The target was aminodeoxychorismate lyase from the Microgenomates group, possibly a single domain of the protein, and the binder was a nanobody. All structures and binding effects here were predicted by computation, not measured.

Target sequence: MELELAAKKAGLTQVEIITLASIIERESKGGKDSPIIAGILLKRWREGWPLQADATVQYALANQRNSMGKDWQEVDWWPTKLTKDDLKINSPYNTYQYKGLPPGPICNPGLASIEAIIYPQETDYWFYLSNSQGKIHYAKTAEEHSENIEKYLK

Starting nanobody: QVQLVETGGGLVQAGGSLRLSCAASGNTLFFPYMGWFRQAPGKQRELVAAIAYYGITNYADSVKGRFTISRDNTKGSVYLQMNSLKPEDTAVYYCAAGQFLSNGRIKVYWGRGTQVTVSS

Folding the sequences together gives this model.
């Protein structure tokens, strides 16, 4: 897919597409969920909501830890659980602390994630979460989202 | 499928300056962080400087105030300006780039290195 043509069609810059797609890549298992999550993220961004994407905080923590270390190692240290204090990390990538897109991508997104940003599914959902098995549960309101957290995240 | 190529090494007198350049090529130019490592004969490779995609930097204590790292994200390039060079800066300097894979692992790409020799 030619990214320049896709960006023009979507009304987005190439950097914006790659940045958003990189978040989708980390937040979704793929399949039907990627376009729905893309719809939620685009709606939040355009409506002035913080994205509040856990993957951006995970990236900030991982990047800070690795760039601050004296030896870079190929390890599986992308943090899988975030604490309340982790969400306060001082990084322009922290979408809990800053509105808008992070300064750039958090990984190299695949084609499916790029396509999800270009062809998002319109949705009434504003929230999502992933359970331990990778199933996504959506919500239209903060109250529904809180119910999903209680039901599906222990 | 990602290659890193260093240039700018050479022989320099103590107190002098060099500027190292590293160009990435391959299927991606988006790296969360890039950096420079060095290895002197008989020593372990050590981090010299690192720079995140958004510009935050980290330096080894031994080079703070003398070396400056920068990057050009559109070219996938990283640079090291080395000033006030000392004989103990003599080493092979390696460019490195880190990538977060979609599976949550970190992949590190390494250049072949460029020799820097600082004579007294």
């Amino acid at each position: 897919m030619e990214l320049e043509l896709a960006a023009k069609k979507a009304g987005l810059t190439q950097v914006e597409i790659i940045t958003l797609a990189s978040i989708i890549e980390r937040e979704s298992k793929g399949g039907k969920d990627s376009p729905i999550i893309a719809g939620i993220l685009l709606k939040r961004w355009r409506e002035g909501w913080p994205l509040q994407a856990d993957a951006t905080v995970q990236y900030a923590l991982a990047n800070q830890r690795n760039s601050m270390g004296k030896d870079w190692q190929e390890v599986d240290w992308w943090p899988t659980k975030l604490t309340k204090d982790d969400l306060k990390i001082n990084s322009p990538y922290n979408t809990y602390q800053y509105k808008g897109l992070p300064p750039g991508p958090i990984c190299n997104p695949g084609l499916a994630s790029i396509e999800a940003i270009i062809y998002p599914q319109e949705t009434d959902y504003w929230f999502y979460l992933s359970n331990s098995q990778g199933k996504i549960h959506y919500a239209k309101t903060a109250e529904e989202h809180s119910e999903n957290i209680e039901k599906y995240l222990k | 499928q990602v290659q890193l190529v260093e240039t700018g090494g050479g022989l320099v007198q103590a107190g002098g300056s060099l500027r190292l350049s590293c160009a990435a090529s391959g299927n991606t130019l988006f790296f969360p962080y890039m950096g420079w490592f060095r290895q002197a004969p008989g020593k372990q490779r050590e981090l010299v400087a690192a720079i995140a995609y958004y510009g935050i930097t980290n330096y080894a204590d031994s080079v703070k105030g003398r070396f400056t790292i920068s990057r050009d994200n559109t070219k996938g390039s990283v640079y090291l300006q080395m000033n006030s060079l000392k004989p103990e800066d003599t080493a092979v300097y390696y460019c490195a780039a880190g990538q977060f894979l979609s599976n949550g692992r970190i992949k590190v790409y390494w250049g072949r290195g460029t020799q820097v020799t600082v004579s007294s």

The starting design could not be placed reliably on the target, so it had no contacts to describe. Each mutant was compared with the parent sequence, meaning the best design up to that point. Residues are numbered sequentially along each chain, without an antibody numbering scheme.

## Y53T+G98E

The sequence containing Y53T+G98E was predicted to bind more loosely than the starting design. It shortened an aromatic side chain in CDR2 and added a negative charge to CDR3. Neither sequence settled into a dependable pose, so contacts could not explain the loss.

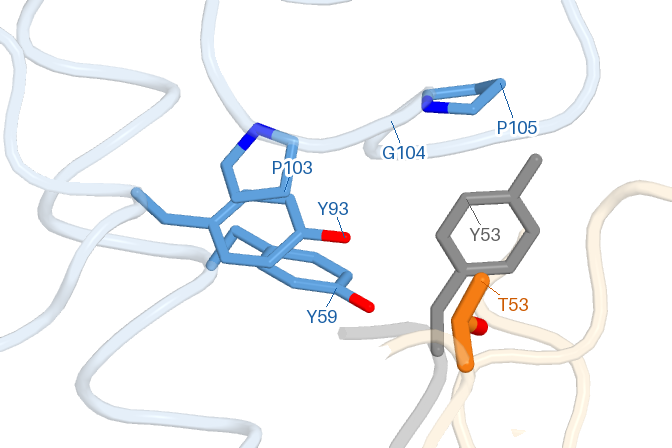
Y53T near target Y59, Y93 and P103 to P105, with the old side chain in gray, the new one in orange and target residues in blue. Here and below, any dashes link polar atoms that lie close in one sampled model; the text goes by what most predictions agree on, which may be fewer bonds.

## Y33I+S102K

After Y33I+S102K, computed affinity was about level with the parent's. I33 in CDR1 rested against target S67, W72 and W77, while K102 in CDR3 formed a salt bridge with target E25. These plausible contacts brought no net benefit, and the starting design remained the parent.

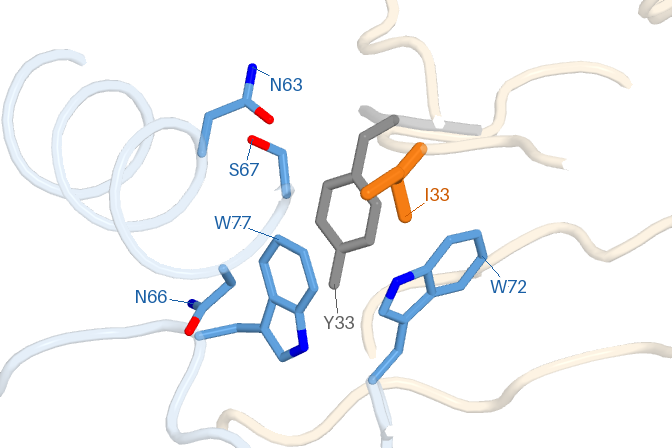
Y33I with target N63, N66, S67, W72 and W77.

## P32N+T57W

P32N+T57W greatly improved predicted binding, and this mutant became the parent sequence. The binder now had a defined pose, with N32 in CDR1 lying against target Y59 and hydrogen-bonding to it. W57 in CDR2 only grazed target M68. Replacing proline frees the backbone and here supplied an amide, making P32N the likelier cause, although neither mutation was tested alone.

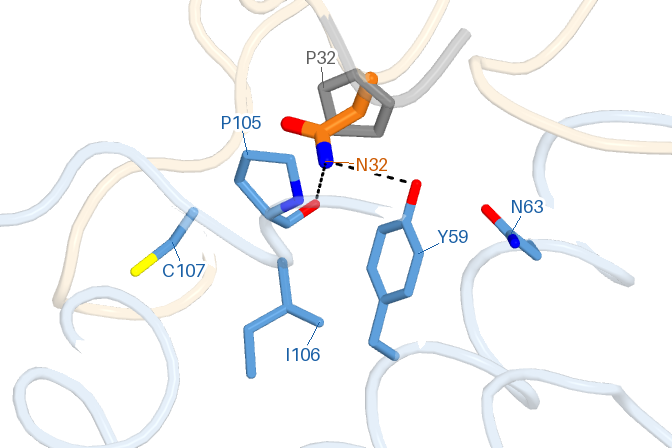
P32N with target Y59, N63 and P105 to C107.

## Y33I+Y54N

The Y33I+Y54N mutant bound more weakly in the prediction. In the parent, Y33 hydrogen-bonded to target N63, N66 and the A62 backbone, and also contacted W72 and W77. Isoleucine, which has no polar side-chain group, kept only W72. In CDR2, N54 traded target P92 and P103 for Y93. A new bond from binder N32 to the target's I106 backbone apparently did not compensate.

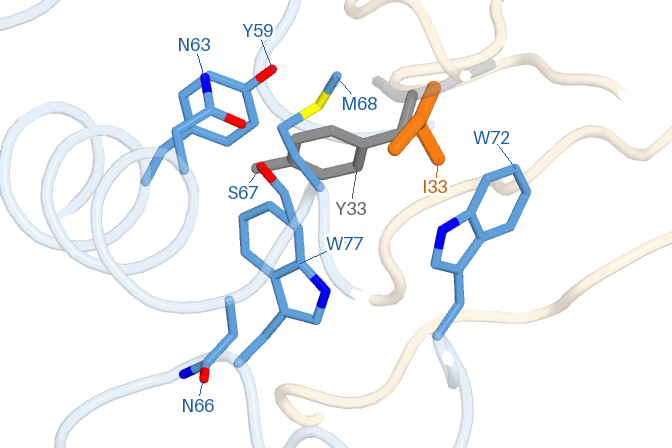
Y33I with target Y59, N63, N66, W72 and W77.

## M34S+V108T

With M34S+V108T, modelled affinity fell below the parent's. Position 34 in CDR1 only brushed target W72 before and after. In CDR3, T108 kept valine's contact with target W72 but lost Q73, and binder N58 separated from target M68. Both mutations reduced hydrophobicity, which may have weakened packing around the tryptophan or within the nanobody.

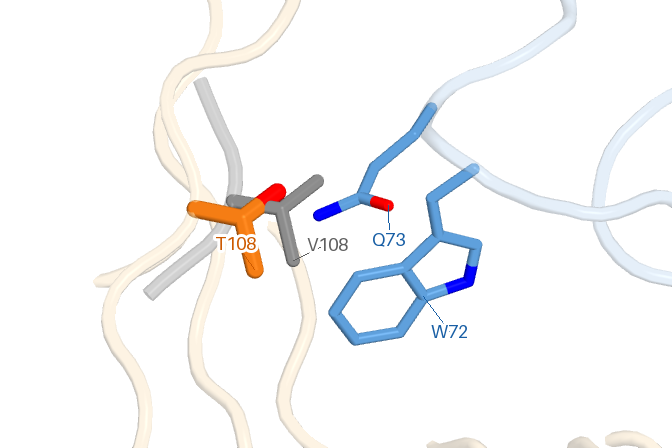
V108T with target W72 and Q73.

## Y33G+I56L

Y33G+I56L severely impaired predicted binding. Glycine removed all the hydrogen bonds of the Y33 side chain and left only a faint contact with target W72. In CDR2, L56 was barely within reach of target N63, which isoleucine had pressed against. Binder F30 gained contacts with target N108 and P109, but the missing tyrosine probably mattered more.

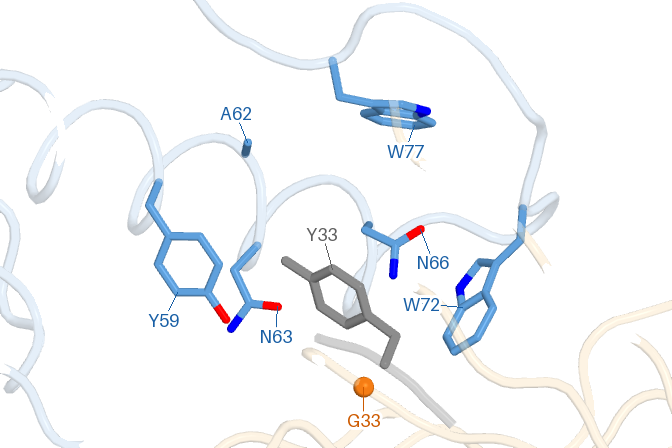
Y33G with target A62, N63, N66, W72 and W77.

## G35N+S102P

The sequence carrying G35N+S102P was expected to hold the target less tightly. P102 preserved serine's contact with target E25 and its backbone hydrogen bond to R26. N35 in CDR1 made fuller contact with target W72 than glycine had, and binder Y33 and A50 reached target M68. However, binder F37 and A96 lost W72, suggesting that the added side chain had shifted the tryptophan from its seat.

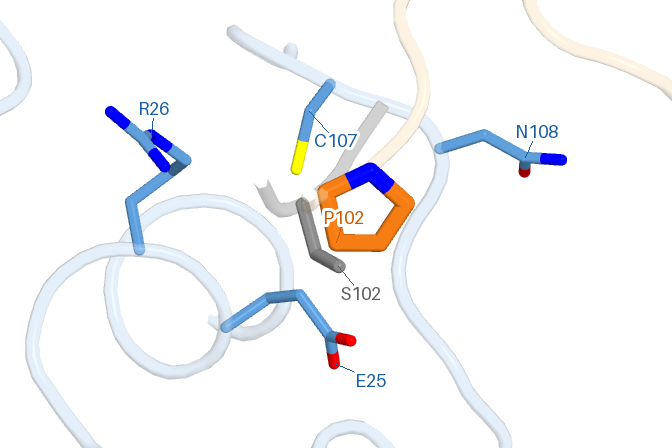
S102P with target E25, R26, C107 and N108.

## Y33L+A96P

Following Y33L+A96P, computed affinity dropped sharply. L33 touched target S67, M68, W72 and W77 but replaced none of tyrosine's hydrogen bonds, so hydrophobic contact alone seemed insufficient. P96, at the base of CDR3, still met target W72 as alanine had, though proline may have strained the backbone there.

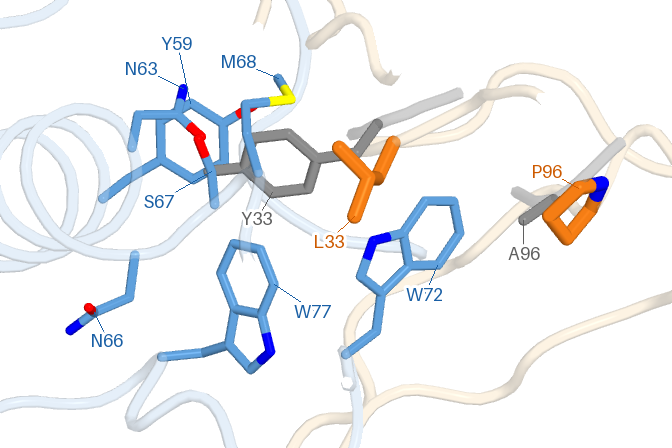
Y33L+A96P with target N63, N66, S67, M68, W72 and W77.

## Y53D+I106D

Y53D+I106D was highly detrimental to predicted binding, and the mutant no longer docked reliably. In the parent, Y53 had covered target G104 and P105, and I106 in CDR3 had leaned on target W77. Charged carboxylates are costly to bury against such nonpolar surfaces, so either mutation could have been responsible.

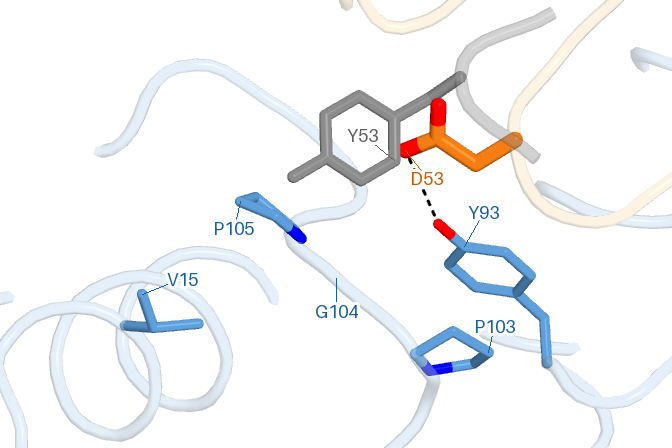
Y53D with target V15, Y93 and P103 to P105.

## Y53M+W57L

The Y53M+W57L mutant was modelled as binding far more loosely. M53 retained target P105 but lost G104, and L57 had no consistent contact where tryptophan had skimmed target M68. A flat ring may suit the glycine-proline surface better than a flexible chain. The contact changes were small for so large a loss, however, and W57 may also have supported CDR2.

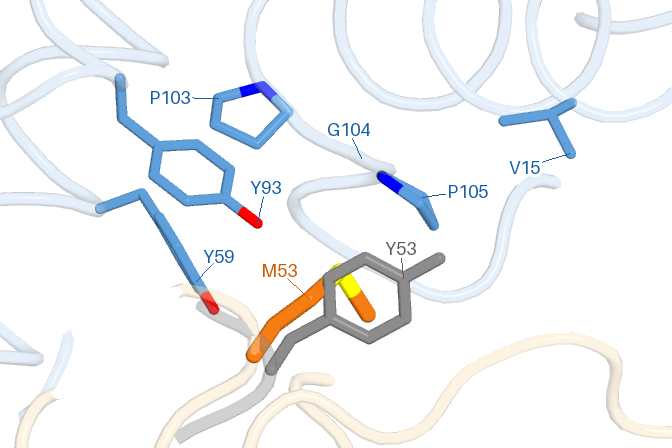
Y53M with target V15, Y59, Y93 and P103 to P105.

## Y33F+S102T

After Y33F+S102T, expected affinity lay far below the parent's. F33 contacted target S67, W72 and W77, but without the hydroxyl it made no hydrogen bonds. T102 lost target E25 and scarcely reached R26. Elsewhere in CDR3, G104 gained a backbone bond to target W77, while F100 lost target C107 and its backbone bond to N108. Either mutation could have caused this rearrangement.

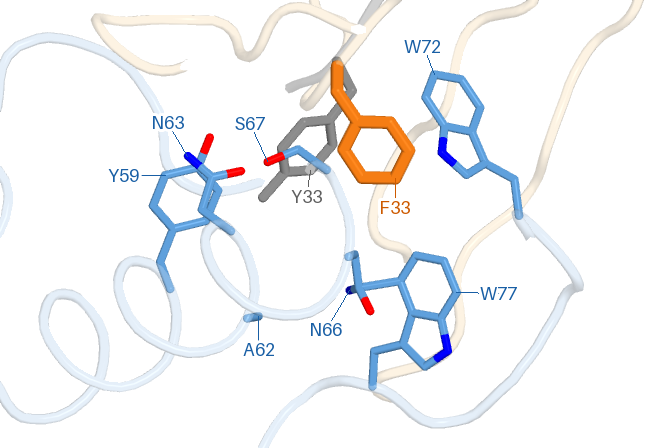
Y33F with target A62, N63, N66, S67, W72 and W77.

## G98Y+L101V

G98Y+L101V, both in CDR3, greatly weakened predicted binding. Y98 reached target W72 and W77, where glycine had hardly touched W72, and V101 lost leucine's marginal contact with target C107. Binder N32 gained a bond to the target's I106 backbone, but binder A96 and V108 both lost target W72. As with G35N, filling the space beside this tryptophan appeared to displace existing contacts.

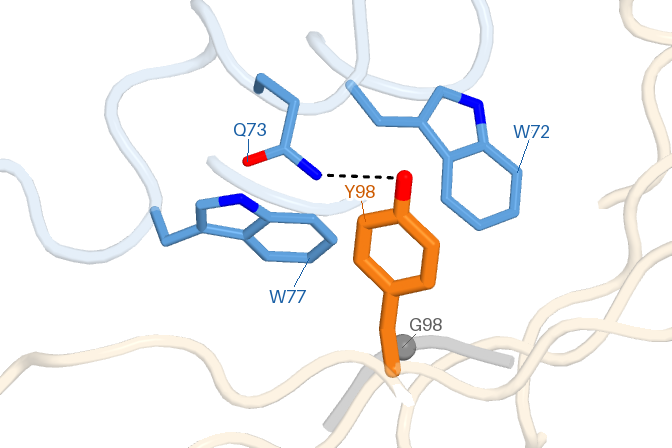
G98Y with target W72, Q73 and W77.

## A50L+S102N

The sequence with A50L+S102N bound less tightly in the model. N102 kept serine's contacts and added a hydrogen bond to target E25, while L50 in CDR2 met target W72 as alanine had. The contacts did not explain the decline, although leucine may have crowded the tryptophan.

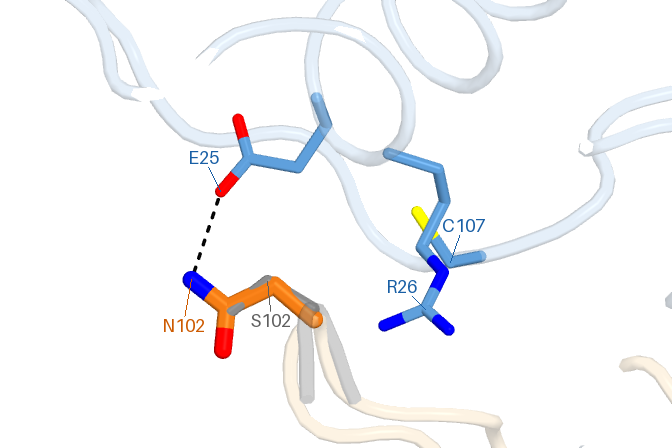
S102N with target E25, R26 and C107.

## L101M+V108Q

Once L101M+V108Q was introduced, computed affinity fell steeply and no reliable pose remained. L101 had been peripheral, just reaching target C107, whereas V108 had sat against target W72 and Q73. A longer, polar residue at binder position 108 was the more plausible cause, consistent with the loss in the V108T-containing mutant, but it was not isolated.

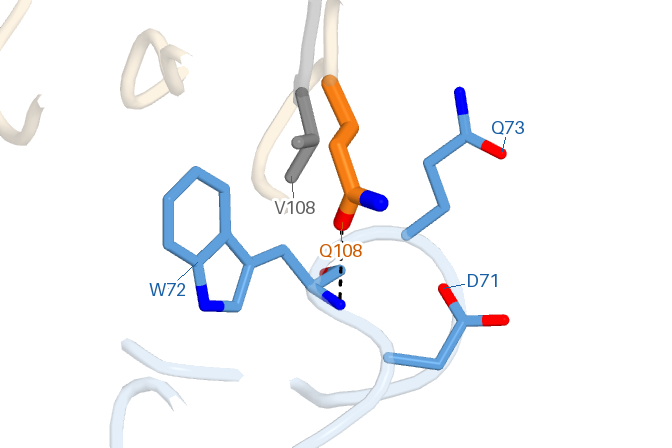
V108Q with target D71, W72 and Q73.

## F30T+Y53F

F30T+Y53F improved predicted binding and was carried forward in the new parent sequence. In CDR1, the smaller T30 kept target I18, gave up V15 and P105, and gained N108, while neighboring L29 reached target Q14 and V15. F53 retained target G104 and P105 and added P103. Y53 had made no hydrogen bond to the target, so the ring was probably the useful part of that residue. Either mutation may have supplied the gain.

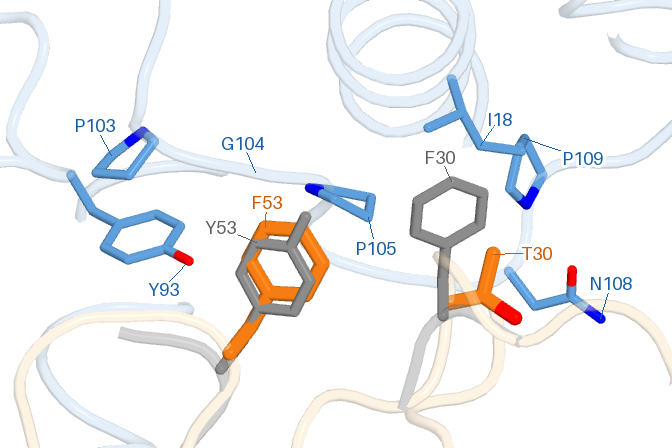
F30T+Y53F with target I18, Y93, P103 to P105, N108 and P109.

## Y54D+F100Y

The sequence containing Y54D+F100Y was predicted to bind more tightly than its parent, and both mutations were retained. Y100 in CDR3 kept phenylalanine's contacts with target Y59, W77, W78 and C107 and its backbone bond to N108. It also reached target A62 and hydrogen-bonded to N63 and N66, whose amides are natural partners for a hydroxyl. D54 kept target P103 and exchanged P92 for Y93.

Binder Y33, L47 and F53 gained target G69, K70 and V15, respectively, while binder I56 lost target N63. The new hydrogen bonds offered the clearest explanation for the gain, though a contribution from Y54D could not be excluded.

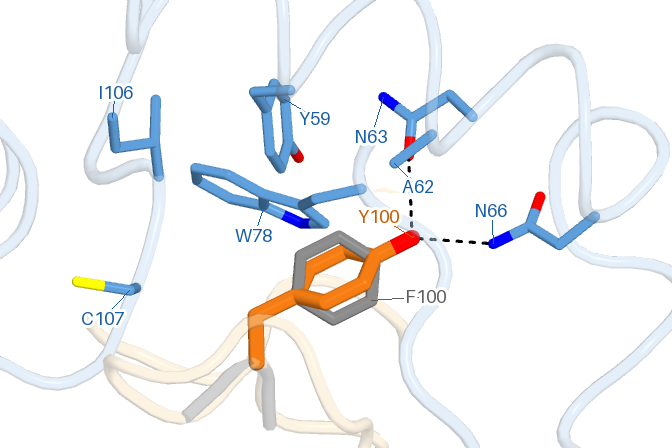
F100Y with target Y59, A62, N63, N66, W78, I106 and C107.

## The resulting design

The best design overall carried F30T+P32N+Y53F+Y54D+T57W+F100Y. It had a confidently modelled interface and far stronger predicted binding than the starting nanobody.

Final sequence: QVQLVETGGGLVQAGGSLRLSCAASGNTLTFNYMGWFRQAPGKQRELVAAIAFDGIWNYADSVKGRFTISRDNTKGSVYLQMNSLKPEDTAVYYCAAGQYLSNGRIKVYWGRGTQVTVSS

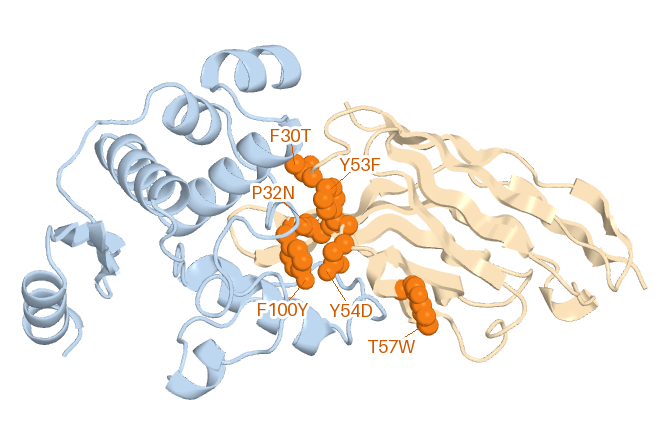
The final complex, with the target in pale blue, the binder in pale orange and side chains that differ from the start as orange spheres.

## What the target wanted from a binder

The predictions favored aromatic residues with polar tips at binder positions 33 and 100, where both tyrosines hydrogen-bonded to target N63 and N66. Next to them, the amide of N32 engaged target Y59. Binder position 53 appeared to need a ring, as in phenylalanine, over target P103 to P105. Smaller residues were accommodated at 30 and 54. W57 had no target contact in the final model, and its value remained uncertain.

Target W72 sat among binder Y33, F37, A50, A96 and V108, and the models favored leaving it room, with glycine at 35 and 98 and alanine at 50. The nonpolar I106 and V108 of the binder met target W77 and W72, respectively. Backbone hydrogen bonds from CDR3 to target R26, E74, V75, W77 and N108 secured that loop, and no mutant replacing binder S102 improved on its parent.

Because mutations came in pairs, these preferences were inferences. The predictions argued against removing the Y33 hydroxyl, losing the ring at 53, placing polar or charged side chains at binder positions 106 and 108, and adding bulk around target W72, even where the new residue made extra contacts.